# Substitutions in a minibinder against an HTH hxlR-type protein

The target is an HTH hxlR-type domain-containing protein from Bacteroidota.

Target sequence: MATPRKEFSTNTENLQTLAEACDVNEVLAQISLRWKMQVLYCIAEGISQFSTLKKAFPTMSDQILSTRLKELKEEFLVIAEPVENTTPPQIRYIPTEKGTQLLKIILDLHHWGLNWKMVGNNYCTMNLPRLMEEDRKEK

Starting binder sequence: QHRRKRMLFFVNRDEDGRLYAHVIFIFEEDGEKEFNEKGAIDVTDYSHEEIERLREEFYEELLNQ

Co-folded model of the target and the binder:
């Protein structure tokens, strides 16, 4: 058990969560959960409602999607907001700044892994999203 | 404003142990995005080279739209 932090009056649950977020292995475990980073990436692209996410990932169960969305919200990677002028009211998800920063890191890691062929015959089986960027030449 | 074309190509192992490629075309013009979900393709028995060929075939399809 880690030594308690000095002079803190914050509750123990917050301190435990903060300490876990600083452990790189714990971060990797949280982001490598099946579908989680792919869902976050799709939300950042604007595929941002439960129904449209299900269309993007037709093999993902409703239960898994619901769980991943809950996790993303609880970790402050996305927020939920109502879609204007919908009847019945619909909800969309939007990445937070924290979520956007994480995605930049994930894309760099993905790119690095592809460049160095880290997965051998299975590099197409990574749980991280593989983005196919437009091949247009840089201006 | 030019129309941007991008493709998302995810390869994930599902709970049933089978490997699926998920393909989504993204078209963006004047700040608006359109998504064309191409579906999921079971690639469990594909070699690495076969998955790369599949990816290239979808990308060529995207460029022809």
């Amino acid at each position: 058990m880690a030594t308690p932090r000095k002079e803190f009056s914050t509750n123990t649950e917050n301190l435990q969560t903060l300490a876990e977020a600083c452990d790189v292995n714990e971060v990797l475990a949280q982001i490598s959960l099946r579908w989680k980073m792919q869902v976050l990436y799709c939300i950042a692209e604007g595929i941002s409602q439960f129904s449209t996410l299900k269309k993007a990932f037709p093999t993902m169960s409703d239960q898994i999607l619901s769980t991943r969305l809950k996790e993303l919200k609880e970790e402050f990677l996305v927020i939920a907001e109502p879609v204007e002028n919908t009847t019945p009211p619909q909800i969309r998800y939007i990445p937070t700044e924290k979520g956007t920063q994480l995605l930049k890191i994930i894309l760099d890691l993905h790119h690095w892994g592809l460049n160095w062929k880290m997965v051998g015959n299975n590099y197409c089986t990574m749980n991280l999203p593989r983005l196919m960027e437009e091949d247009r030449k840089e201006k | 404003q030019h129309r941007r074309k991008r493709m998302l190509f995810f390869v994930n192992r599902d709970e049933d142990g089978r490997l699926y490629a998920h393909v989504i075309f993204i078209f963006e013009e004047d700040g608006e995005k359109e998504f064309n979900e191409k579906g999921a393709i079971d690639v469990t028995d594909y070699s690495h080279e076969e998955i790369e060929r599949l990816r290239e075939e979808f990308y060529e399809e995207l460029l022809n739209q």

All structures and binding outcomes here are computed predictions, not experimental measurements.

## N12W/E15Y

Problem: In the binder's first strand, N12 rests against target W35 and hydrogen-bonds to Q38, while loop residue E15 touches target I64. What happens to predicted binding with N12W/E15Y?

Solution: Predicted binding decreases. The variant has no reliable placement on the target. The larger rings may crowd the site, but neither can be blamed individually.

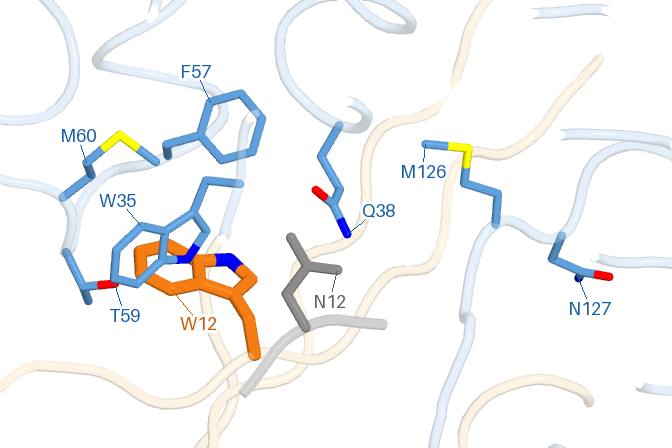
N12W near target W35 and Q38, with the old side chain gray, the new one orange and target residues blue. Here and below, any dashes link polar atoms that lie close in one sampled model; the discussion ignores those that don't recur across predictions.

## K33Y/F35Y

Problem: In the binder's third strand, K33 forms a salt bridge with target E45 and hydrogen-bonds to its backbone. Binder F35 lies across target E45, G46 and I47. Is K33Y/F35Y favourable or unfavourable for predicted binding?

Solution: It is predicted to be unfavourable. No dependable pose emerges, though losing lysine's charge pairing is a plausible cause.

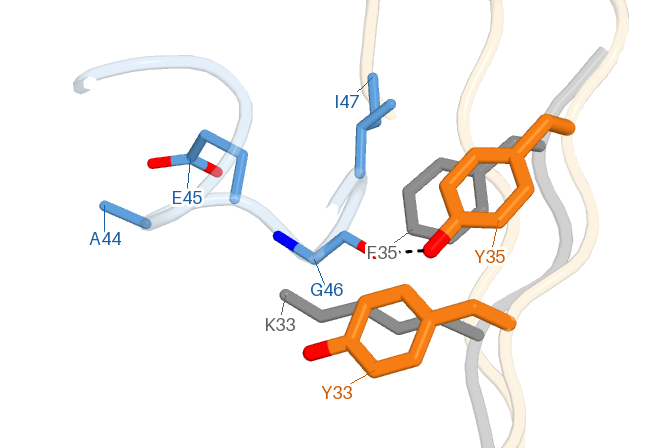
K33Y/F35Y beside target E45, G46 and I47.

## N12R

Problem: Binder N12 contacts target W35 and Q38. How is predicted binding affected by N12R alone?

Solution: Very negatively, and the modelled placement is uncertain. Arginine may be too long for this spot, or its charge may be unwelcome near target R34.

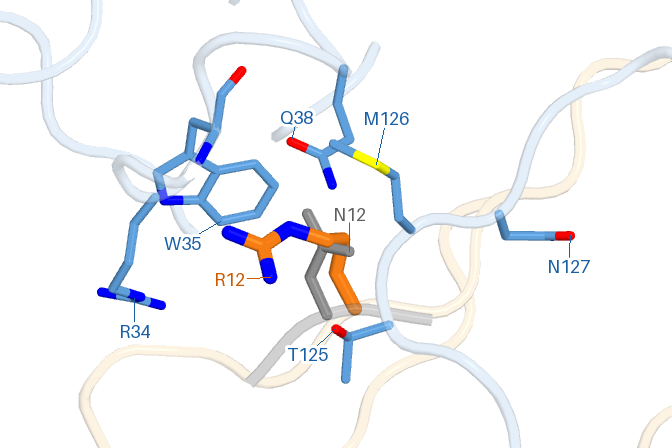
N12R with target R34, W35 and Q38.

## H22Y

Problem: In the binder's second strand, H22 touches target W35, F57 and T59, hydrogen-bonding to the last. Sort H22Y by its prediction: stronger binder, weaker binder or no change.

Solution: A much stronger predicted binder. Y22 keeps those contacts, including the hydrogen bond, and adds target P58, although binder V11 leaves target C124. The larger ring probably fills this aromatic patch better while still offering a polar group. This variant becomes the current lead.

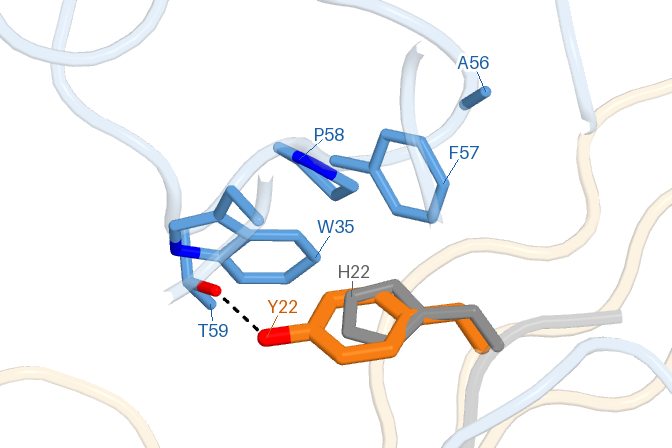
H22Y among target W35, F57, P58 and T59.

## L19K/I24L

Problem: Also in the second strand, binder L19 touches target Y123, and binder I24 touches target A56. What happens to predicted binding with L19K/I24L?

Solution: Predicted binding decreases. K19 finds no lasting partner, while L24 meets target K55 and A56, and several first-strand contacts rearrange. The cost could come from lost hydrophobic packing at 19 or from replacing a strand-favouring isoleucine at 24.

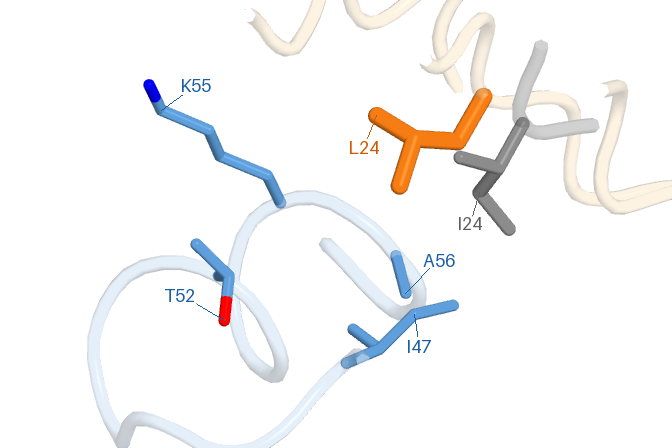
I24L near target K55 and A56.

## I24L/L63F

Problem: Binder I24 sits against target A56, and L63, in the binder's helix, against target E134. State whether I24L/L63F is expected to be favourable or unfavourable.

Solution: Strongly unfavourable, by prediction. L24 reaches target I47 and A56, and F63 meets target E133 and E134. Elsewhere, binder F10 trades target C42 and L128 for W35, and binder K33 loses its hydrogen bond to target E45, which may outweigh the gains. Both I24L variants fare worse, but neither isolates it.

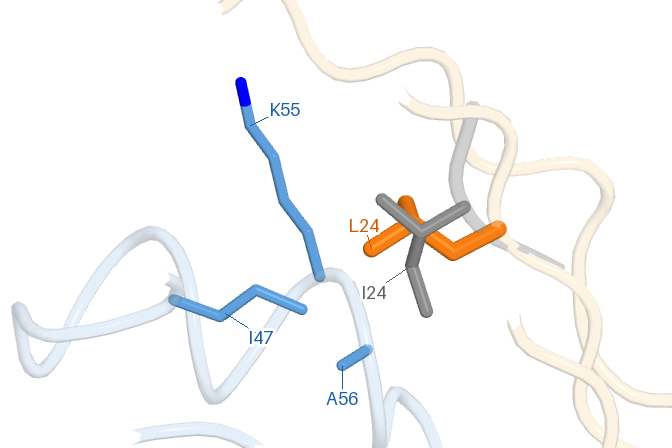
I24L with target I47, K55 and A56.

## F10Y

Problem: In the binder's first strand, F10 nestles among target Q38, C42, F57, L128 and P129. How does F10Y affect predicted binding?

Solution: Negatively. In the modelled complex, Y10 gains a hydrogen bond to target Q38 and contacts with W35 and N127, but loses C42. Placing a hydroxyl in this largely nonpolar pocket may cost more than the bond repays.

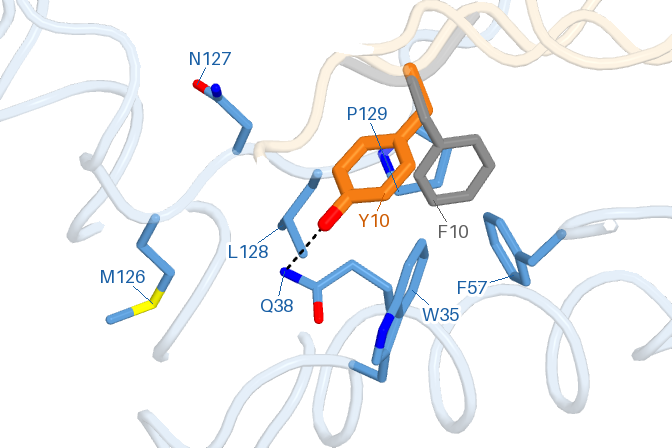
F10Y among target W35, Q38, F57 and P129.

## E37F/L63N

Problem: In the binder's third strand, E37 touches target K55 and A56, while binder L63 touches target E134. Does E37F/L63N give a stronger predicted binder, a weaker one or no change?

Solution: A much stronger predicted binder. F37 keeps target K55 and A56 and adds I47, while N63 has no persistent contact. The ring probably covers this nonpolar surface better than glutamate, though the substitutions are not tested separately. Both join H22Y in the current lead.

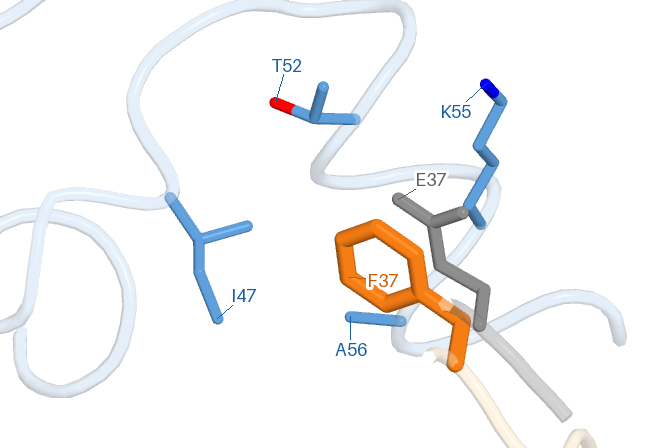
E37F beside target I47, K55 and A56.

## H2R/I26V

Problem: Binder H2, in a loop, has no regular partner, and second-strand I26 leans on target E45. What happens to predicted binding with H2R/I26V?

Solution: Predicted binding stays about level, so the current lead is kept. R2 forms a salt bridge with target E138, while the shorter V26 loses target E45. The effects may cancel, or both may be small.

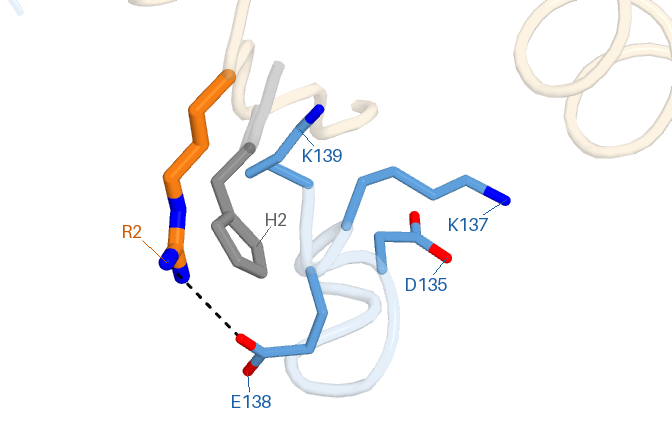
H2R near target D135 and E138.

## N12Q/N63V

Problem: Binder N12 now touches just target W35, and binder N63 has no stable contact. Is N12Q/N63V favourable or unfavourable for predicted binding?

Solution: Neither; the prediction looks neutral, and the pair is not adopted. Q12 still touches target W35, and V63 remains unengaged. Position 12 seems to tolerate a slightly longer neutral amide.

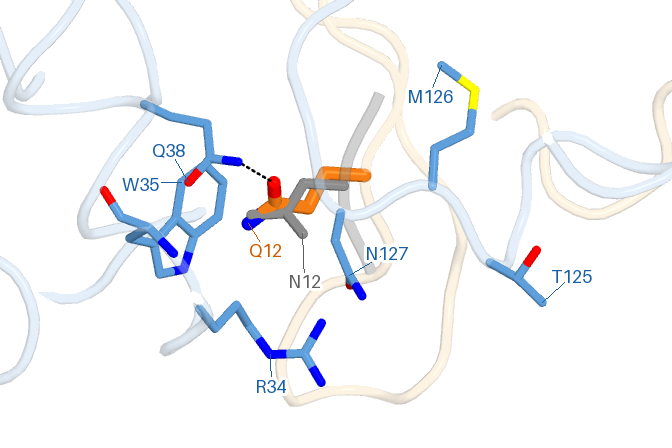
N12Q beside target W35 and Q38.

## R55E/N63V

Problem: In the binder's helix, R55 sits near the like charge of target R130, and binder N63 lacks a partner. How is predicted binding affected by R55E/N63V?

Solution: The prediction hardly moves, and the current lead stands. E55 forms a salt bridge with target R130, while V63 stays free. The cost of shedding water may offset the new pairing, but the contacts alone do not explain the result.

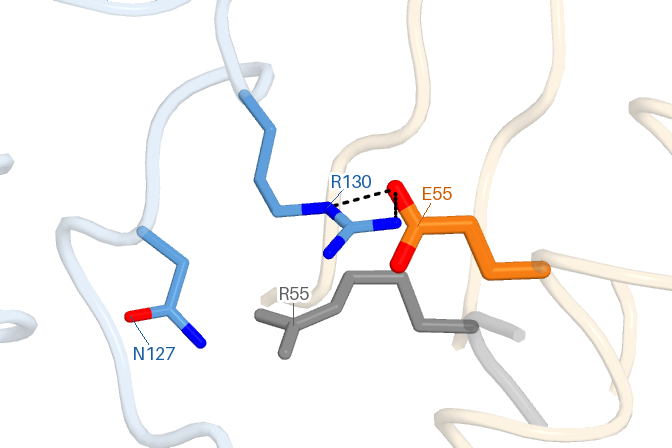
R55E with target N127 and R130.

## L8I/Y22A

Problem: In the binder's first strand, L8 contacts target Y41 and P129. Binder Y22 touches target W35, F57 and P58 and hydrogen-bonds to T59. Sort L8I/Y22A as stronger, weaker or unchanged in predicted binding.

Solution: A much weaker predicted binder. The pose moves, I8 exchanges target P129 for E45, and A22 only grazes target A56. Losing tyrosine's ring and hydrogen bond is a likely cause, although L8I may contribute.

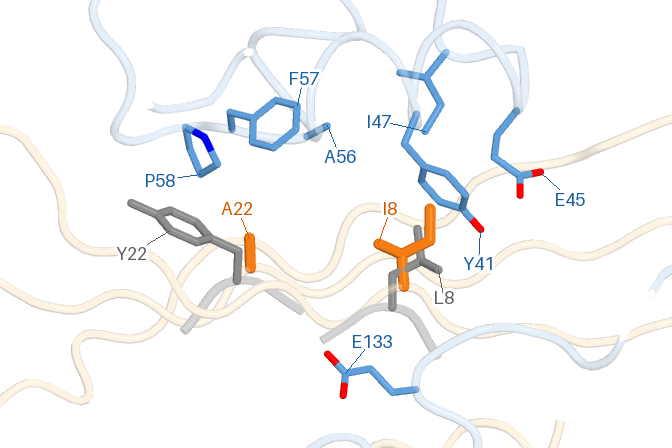
L8I/Y22A with target Y41, E45, A56 and F57.

## M7Y/I26Q

Problem: In the binder's first strand, M7 brushes target P129 and L131, while binder I26 rests on target E45. What happens to predicted binding with M7Y/I26Q?

Solution: Predicted binding decreases. Y7 settles against target M132, and Q26 scarcely reaches target E45. The I26V variant loses that contact without net harm, so glutamine's polarity or tyrosine's bulk may matter more.

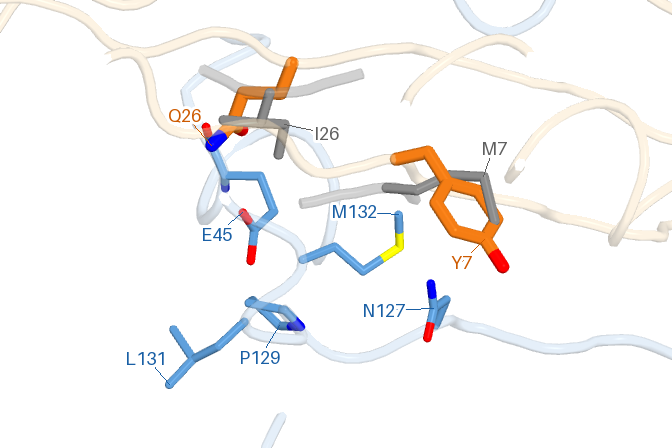
M7Y/I26Q with target E45, P129, L131 and M132.

## Y22H/F35Q

Problem: Binder Y22 engages target W35, F57, P58 and T59, and binder F35 covers target G46 and I47. State whether Y22H/F35Q is favourable or unfavourable for predicted binding.

Solution: It is predicted to be strongly unfavourable. H22 loses target P58 and T59, hydrogen-bonding to the A56 backbone instead, and Q35 retains only target I47. Undoing the helpful H22Y probably explains much of this, with F35Q's share unknown.

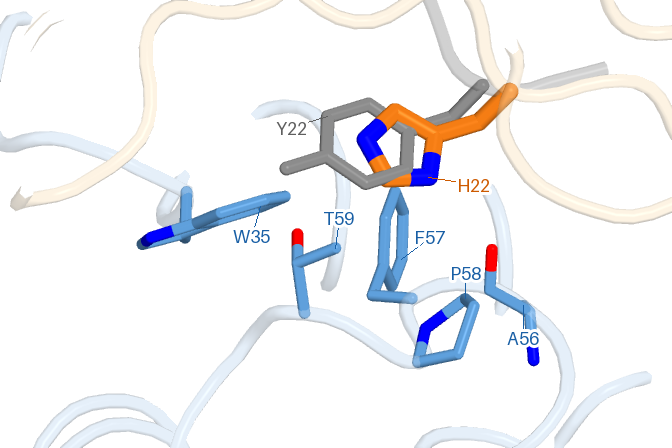
Y22H among target W35, A56, F57, P58 and T59.

## Y59F

Problem: In the binder's helix, Y59 lies against target L131. How does Y59F affect predicted binding?

Solution: Very little change is predicted, and the current lead remains. F59 contacts neighbouring target M132 instead, suggesting that the hydroxyl is dispensable on this hydrophobic stretch.

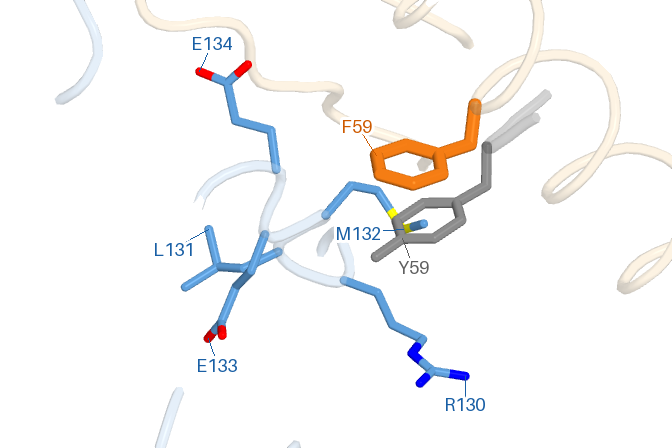
Y59F near target L131 and M132.

## L8I

Problem: Binder L8 touches target Y41 and P129. Is L8I alone predicted to give a stronger binder, a weaker one or no change?

Solution: A weaker predicted binder. Again the pose moves and I8 trades target P129 for E45, so branching nearer the backbone seems to fit poorly. The decline is smaller than with L8I/Y22A, implying that Y22A carries its own cost.

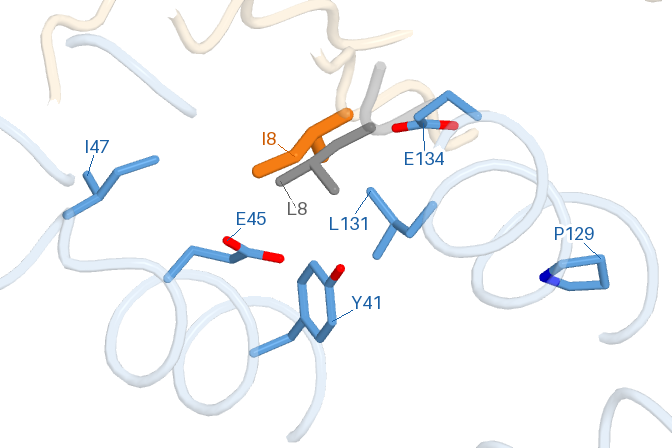
L8I with target Y41, E45 and P129.

## What the target wants from a binder

The best design carries H22Y/E37F/L63N, has a confidently modelled interface and is predicted to bind far better than the starting binder.

Final binder sequence: QHRRKRMLFFVNRDEDGRLYAYVIFIFEEDGEKEFNFKGAIDVTDYSHEEIERLREEFYEELNNQ

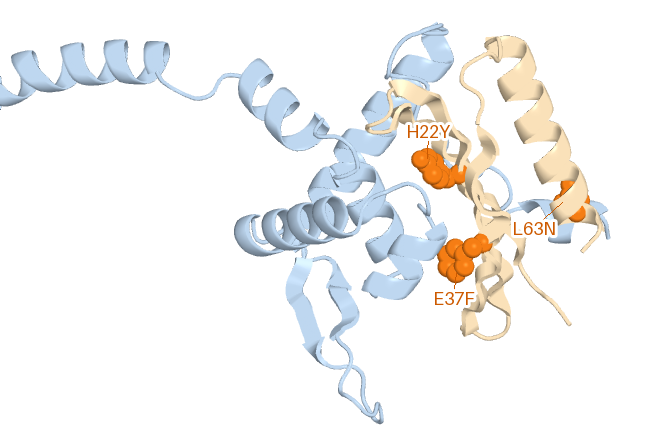
The final complex, with the target pale blue, the binder pale orange and H22Y/E37F/L63N as orange spheres.

The predictions favour well-fitted aromatic side chains on the binder's strands. The clearest case is tyrosine at 22, which meets target W35, F57 and P58 while hydrogen-bonding to T59. Phenylalanine at 37, over target I47, K55 and A56, is favoured too, with the caveat that it arrives alongside L63N.

In the binder's first strand, they prefer leucine to isoleucine at 8, phenylalanine to tyrosine at 10, and a neutral amide to arginine at 12. Paired substitutions give weaker support for keeping binder I24, K33 and F35. The binder's helix appears tolerant of the exchanges tried at 55 and 59, and of asparagine or valine at 63.

The predictions argue against shrinking binder position 22 or placing a bulky residue at 12. They also give little reason to pursue peripheral salt bridges, since variants adding them at binder positions 2 and 55 bring no net gain.